Sequence variants of a nanobody against a bacterial phosphoesterase

Target, a bacterial phosphoesterase: MKRVGVISDTHGLLRESAAAALHGCDMILHAGDIGHQGIVDTLASIAPVVAVRGNMDRGEWADRLPVFETVTVAGADIYMLHDLLALDLDPAGYFAVVIHGHTHAPSGTTRDGVLYFNPGSAGPRRSSLPVSVGLLTIDDASVKGTWVMLDA

Starting nanobody (VHH), numbered sequentially along the chain: QVQLVESGGGLVQPGGSLRLSCAASGFKGPVHMRAWFRQAPGKEREGVSWLFSSGGGATYVDSVKDRFTISRHNANNTVYLQMNMLKPEDTAIYYCAAPPPEVVSLDDDGYPYWGQGTQVTVSS

Backbone model:
């Protein structure tokens, strides 16, 4: 069983509560709109980090980030991109999970055997939206998603 | 004490509508989600719809998409499930559920708080 931390839309703020919720994860995935390299560096002190570029990430450090990534964890193939509207393939039959961000709204929908998972935003609170991170528990290619609410 | 109280079930003909209500009380912390699950005779309990309390949106199982709508009335801490175009396959006991304040899941094993259920029967 592997625990994968999922965080997005930090926009330059890494809350102590977000870092605490990700402690003990085997890997951390950042779905973009990171804000600056220091956030990736801090997350990397917790677990190996894979990150994608969000629409607000600018500068030389951000130019090195891929627009999408794939990883395999415990037999589950994962696709990650920042904006779900930019998905240009059918993930059914190839990926167990599509991770996305951008909207700042946590969500999880399964379609054709694929979990579309948005951890919500861990960054500055937008008026009506929660502040959260995601956790994926992966065992024998089976994926279960949860959200840790940081404004509880 | 924490309570979730469902109402609005009943007998309806195919193609009909029902509106379920779930009133919540007694929670000591925030309730970030309210969910509807259902259990048909001889079947395992399945998730139907989930609503994040603050702007996170609604999710539906595919079999009810475009027929059911989950909504919330903030003033009385009540969540509704509007069920339209009902089919015999929708016959089940419908349960309202809530997760703990710190962690939200879509799976039923992540829900410590459950109502007693309300019967929906769709029969000609």
């Amino acid at each position: 069983m592997k625990r994968v931390g999922v965080i997005s839309d930090t926009h330059g703020l890494l809350r102590e509560s977000a870092a605490a919720a990700l402690h003990g994860c085997d890997m951390i995935l950042h779905a973009g709109d990171i804000g600056h390299q220091g956030i990736v560096d801090t997350l990397a002190s917790i677990a190996p980090v894979v990150a994608v570029r969000g629409n607000m990430d600018r500068g030389e450090w951000a130019d090195r980030l891929p627009v999408f990534e794939t990883v395999t964890v415990a037999g589950a193939d994962i696709y990650m991109l920042h904006d779900l509207l930019a998905l240009d393939l059918d993930p059914a039959g190839y990926f167990a999970v599509v991770i996305h961000g951008h909207t700042h709204a946590p969500s999880g929908t399964t379609r054709d055997g694929v979990l579309y998972f948005n951890p919500g935003s861990a960054g500055p609170r937008r008026s009506s939206l929660p502040v959260s991170v995601g956790l994926l528990t992966i065992d024998d290619a089976s994926v279960k998603g949860t959200w840790v609410m940081l404004d509880a | 004490q924490v309570q979730l109280v469902e109402s609005g079930g009943g007998l309806v003909q195919p193609g009909g509508s029902l509106r379920l209500s779930c009133a919540a009380s007694g929670f000591k912390g925030p309730v970030h989600m309210r969910a509807w699950f259902r259990q048909a005779p001889g079947k395992e309990r399945e998730g139907v719809s989930w609503l994040f309390s603050s702007g996170g949106g609604a999710t539906y199982v595919d079999s009810v998409k475009d027929r059911f709508t989950i909504s919330r009335h903030n003033a009385n801490n009540t969540v509704y499930l509007q069920m339209n175009m009902l089919k015999p396959e929708d016959t089940a006991i419908y349960y309202c559920a809530a997760p703990p304040p710190e962690v939200v899941s879509l799976d039923d094993d992540g829900y410590p708080y459950w109502g007693q259920g309300t019967q929906v029967t769709v029969s000609s």

All structures and outcomes described here are computed predictions, and none has been measured.

1. For the binder swap F52->M, predicted binding deteriorates sharply relative to the parent, the best design so far and here the starting sequence. In CDR2, F52 rests against target P106 and W147, whereas methionine keeps only P106. Losing the aromatic packing against the tryptophan is the likely cost, and the swap is dropped.

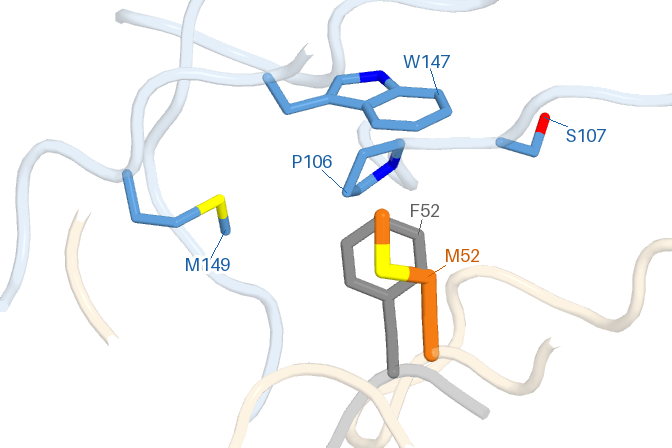
F52->M, with the old side chain in gray, the new one in orange, and target P106, S107, W147 and M149 in blue. Only one of the repeated predictions is pictured each time, with dashes for its possible hydrogen bonds; some don't hold up in repeat predictions, and the text doesn't count them.

2. Taken together, S54->R/P101->L/S105->V/L106->D are predicted to disfavor binding strongly. Binder S54, P101 and S105 only graze the target, but L106 in CDR3 lies against target G108 and W147. The variant cannot be placed reliably. Burying a carboxylate at a nonpolar contact is a plausible cause, though the swaps cannot be separated.

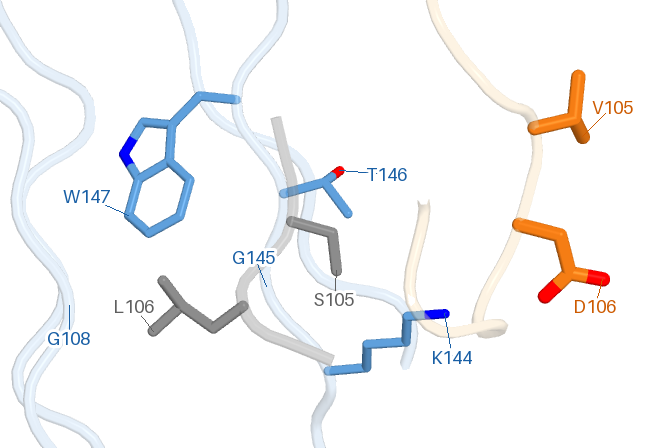
S105->V/L106->D laid onto the parent's pose, with target G108, K144, G145, T146 and W147.

3. Once L106->F is made, the modelled interaction is about as strong as in the parent, which is retained. Phenylalanine covers target G108 and W147 as leucine does, suggesting that the site accepts a larger hydrophobic group. Elsewhere, binder F52 picks up target S107, while binder T59 leaves target T109 and binder D109 loses its salt bridge to target K144.

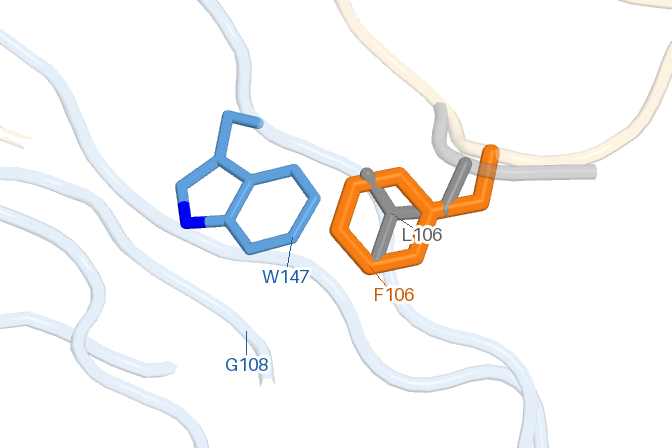
L106->F with target G108 and W147.

4. As for G56->M, the variant is expected to bind about as well as the parent, and it is not kept. The CDR2 glycine skims target A105, P106, L129 and P130, and methionine settles against A105. Binder T59 and D109 again lose their packing and salt bridge, respectively, so these contacts may be minor or offset by the new one.

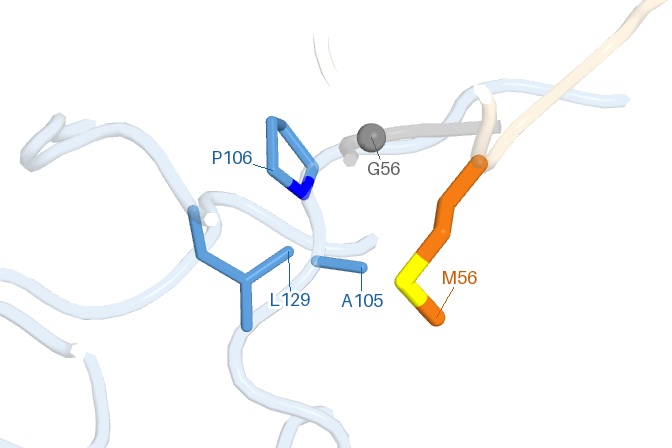
G56->M with target A105, P106 and L129.

5. With F52->L in place, predicted binding is much weaker than for the parent. The ring that meets target P106 and W147 is gone, and no dependable pose emerges. Leucine is also nonpolar, so hydrophobicity alone seems insufficient here; its shorter, branched side chain may fail to span that surface.

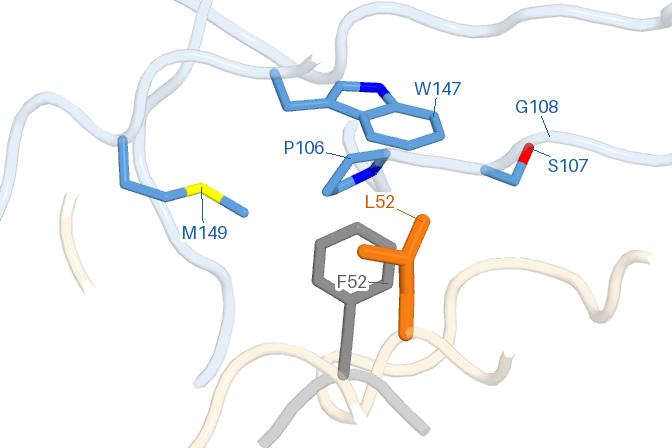
F52->L with target P106, S107, G108, W147 and M149.

6. For A58->S/E102->K/D107->S/D109->K, computed binding falls far below the parent's. The pose shifts, binder S58 brushes target T109, and K102 keeps the backbone hydrogen bond that E102 makes with target M149. Binder positions 107 and 109 both let go of target K144. Replacing three acidic CDR3 residues, two of them with lysine, may make the loop a poor electrostatic match for that basic site, although no swap is isolated.

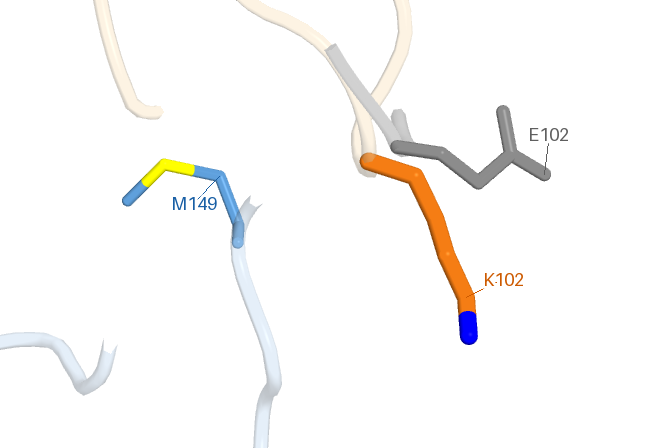
E102->K with target M149.

7. As a group, F52->A/S54->D/G56->D/D109->R appear in the model to disfavor binding heavily. No pose can be trusted, so only the parent's contacts offer clues. Alanine removes the ring lying on target P106 and W147, arginine reverses the charge paired with target K144, and the aspartates replace residues close to the nonpolar target L129 and P130. Any of these could contribute.

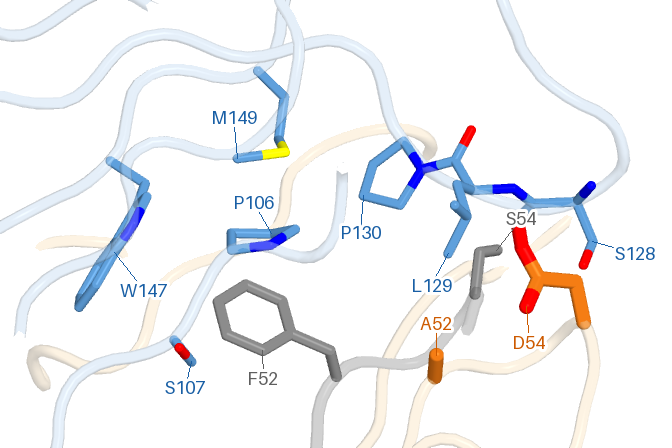
F52->A/S54->D with target P106, S107, S128, L129, P130, W147 and M149.

8. Once G55->M/G56->M/T59->Y/S105->L are made, the predicted interaction is severely undermined. In the parent, T59 leans on target T109 and the other three residues touch the target only lightly; the variant has no well-defined placement. Every swap adds bulk, so crowding or lost glycine flexibility in CDR2 is possible. G56->M is neutral alone in variant 4, which points to the other swaps or to the combination.

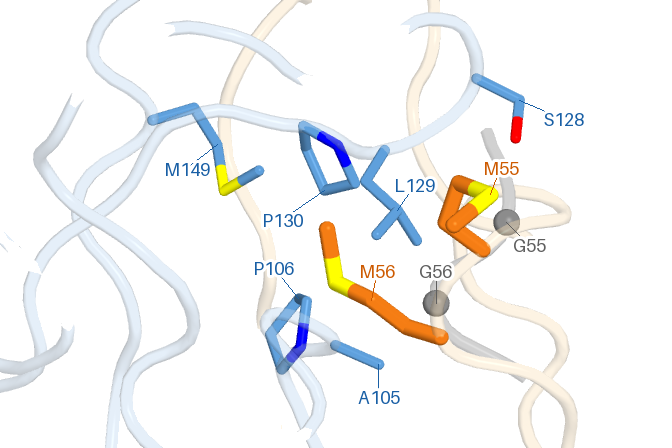
G55->M/G56->M laid onto the parent's pose, with target A105, P106, S128, L129, P130 and M149.

9. As for G55->R/T59->N/S105->N/D107->F, the nanobody is predicted to bind far worse than the parent. The swaps alter the residues that meet target T109 and K144 and introduce a long, charged side chain near target A105, S128 and L129. The variant's position on the target is uncertain, and the contacts do not identify a cause.

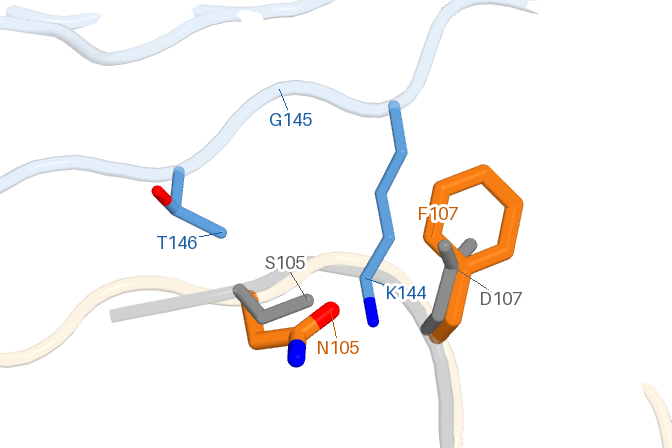
S105->N/D107->F laid onto the parent's pose, with target K144, G145 and T146.

10. With P30->N/F52->I/D107->M/D109->Q in place, computed binding is much weaker than the parent's. The parent sets P30 of CDR1 against target A152, F52 against target P106 and W147, and both aspartates against target K144. The variant yields no reliable complex. By analogy with leucine in variant 5, isoleucine at binder position 52 is a reasonable suspect, but the other swaps may share the cost.

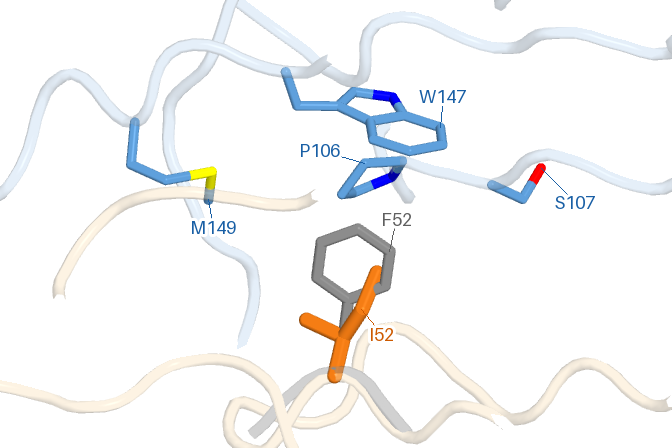
F52->I laid onto the parent's pose, with target P106, S107, W147 and M149.

11. For H32->W/G56->H/S105->H/D109->H, predicted binding deteriorates greatly relative to the parent. Binder H32 in CDR1 contacts target M149, and tryptophan extends this to target P130 and D151. Binder H56 now meets target L129, H105 hydrogen-bonds to target T146, and T59 reaches target G108, while the salt bridge to target K144 disappears. Variants 3 and 4 lose that bridge without penalty, so the contacts do not readily explain the drop. A more extensive interface is not necessarily a better one.

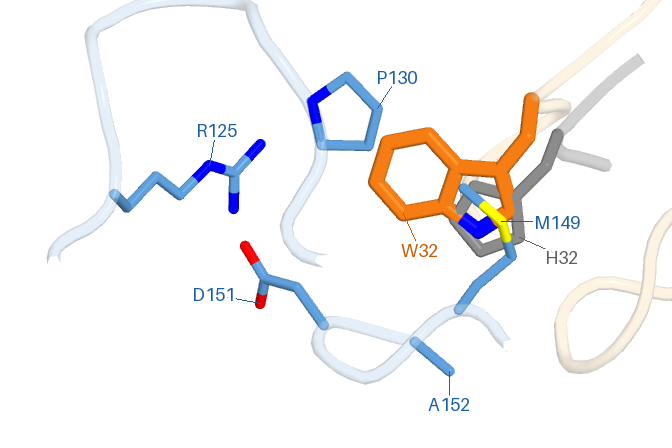
H32->W with target R125, P130, M149, D151 and A152.

12. In combination, F52->P/T59->P/L106->M/D107->I are expected to disfavor binding strongly, leaving the starting design as the parent. Binder F52 and L106, which both lie against target W147, are replaced at once, and no credible pose results. Prolines also remove backbone hydrogen-bond donors and could distort CDR2.

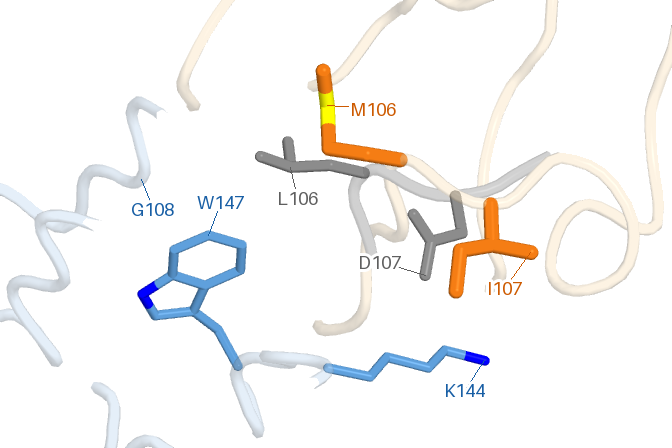
L106->M/D107->I laid onto the parent's pose, with target G108, K144 and W147.

13. Once G57->F is made, the predicted interaction is strengthened, and this variant becomes the parent. The CDR2 glycine has no persistent contact, whereas phenylalanine nestles against A105, P106, L129 and P130, a nonpolar patch formed by two target loops. Covering this patch probably drives the gain, although the pose also moves. Binder D62 in the framework forms a salt bridge with target R111, S105 hydrogen-bonds to target T146, and L106 reaches target L115. Binder H32 and T59 give up their packing against target M149 and T109, respectively.

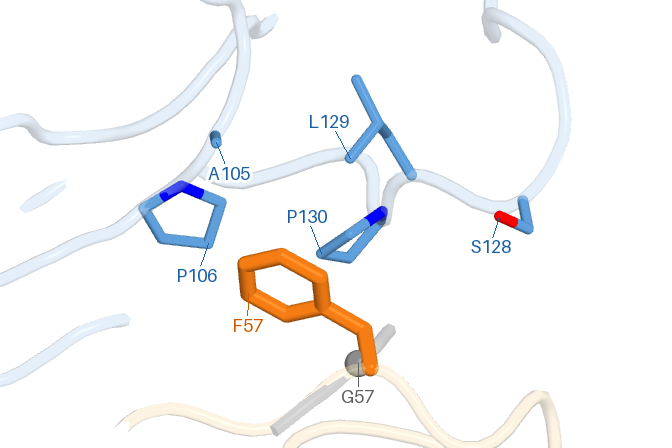
G57->F, with the old binder laid onto the new pose, and target A105, P106, S128, L129 and P130.

14. As for M33->S/S53->G/G56->S/E102->G, the variant is predicted to bind better than the parent, and all four swaps are carried forward with F57. Little changes at the swapped sites: binder S33 grazes target M149 as methionine does, G53 now grazes it too, S56 stays without a stable partner, and G102 keeps the backbone hydrogen bond to M149. The clearer gains lie elsewhere. Binder T59 hydrogen-bonds to the backbone of target P106 and rests against target S107, and the backbone of binder D62 bonds to target T109. The mostly smaller residues may let the loops settle more closely, but no single swap can be credited.

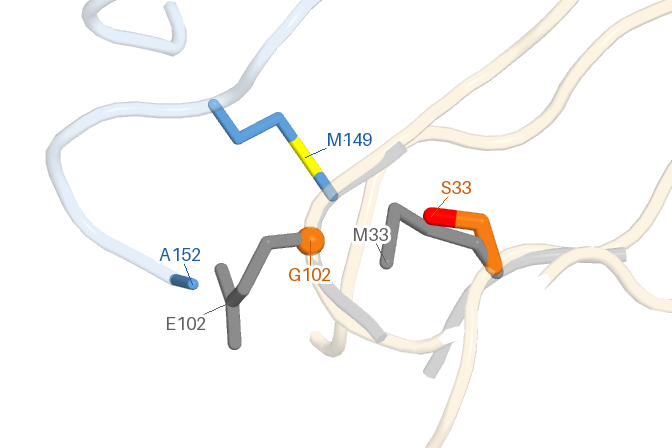
E102->G/M33->S with target M149 and A152.

15. With F52->M/G102->A/V103->M/L106->Y in place, modelled binding is about the same as for the parent, which is retained. Binder M52 loses target P130 but holds P106, W147 and M149. Keeping W147 may be why methionine is tolerated here, unlike in variant 1, or the other swaps may compensate. Binder A102 preserves the backbone bond to target M149, and M103 turns light contact with target T146 and V148 into packing. Binder Y106 trades packing against target F117 and G145 for T109 and hydrogen bonds to T110, while keeping its backbone bond to G145. Binder V104 also reaches target M149, and D107 bonds to the backbone of target G145, without evident net benefit.

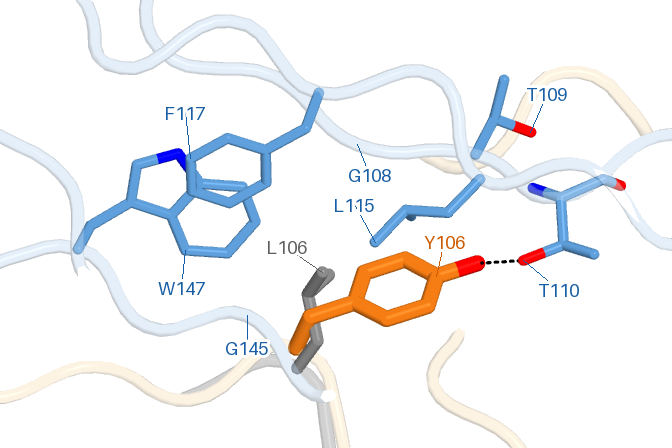
L106->Y with target G108, T109, T110, L115, F117, G145 and W147.

The best design overall is variant 14, which carries M33->S/S53->G/G56->S/G57->F/E102->G. It has a confidently modelled interface and is predicted to bind far better than the starting nanobody.

Final sequence: QVQLVESGGGLVQPGGSLRLSCAASGFKGPVHSRAWFRQAPGKEREGVSWLFGSGSFATYVDSVKDRFTISRHNANNTVYLQMNMLKPEDTAIYYCAAPPPGVVSLDDDGYPYWGQGTQVTVSS

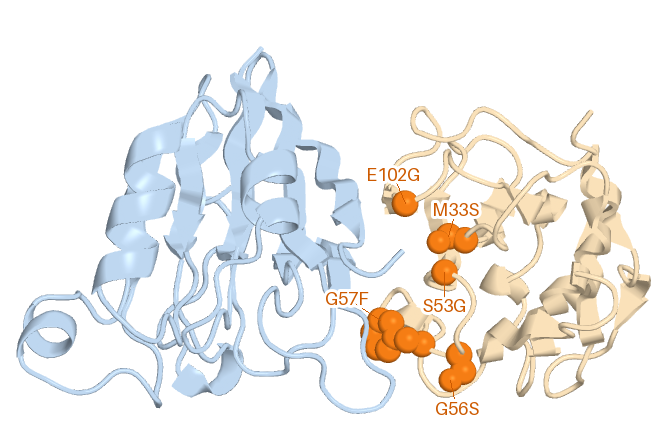
The final complex, with the target in pale blue, the binder in pale orange, and side chains that differ from the start as orange spheres.

For this target, the predictions favor a CDR3 that runs along the strand bearing target G145, W147 and M149, pairing with them through the backbones of binder residues 106, 104 and 102. Position 102 keeps its bond with varied side chains, while V104 and a large hydrophobic residue at 106, leucine or phenylalanine, cover target W147. In CDR2, they favor phenylalanine at 52 against target P106 and W147, and at 57 on the patch of target A105, P106, L129 and P130. Polar contacts surround this core: binder T59 with the backbone of target P106, D62 with target T109 and R111, S105 with target T146, and the acidic D107 and D109 with target K144.

The predictions disfavor swaps at binder position 52 that give up target W147. On the weaker evidence of combined swaps, they also argue against a charge at binder position 106, removing both acids at 107 and 109, prolines at 52 and 59, and adding several bulky residues at once where the binder only skims the target.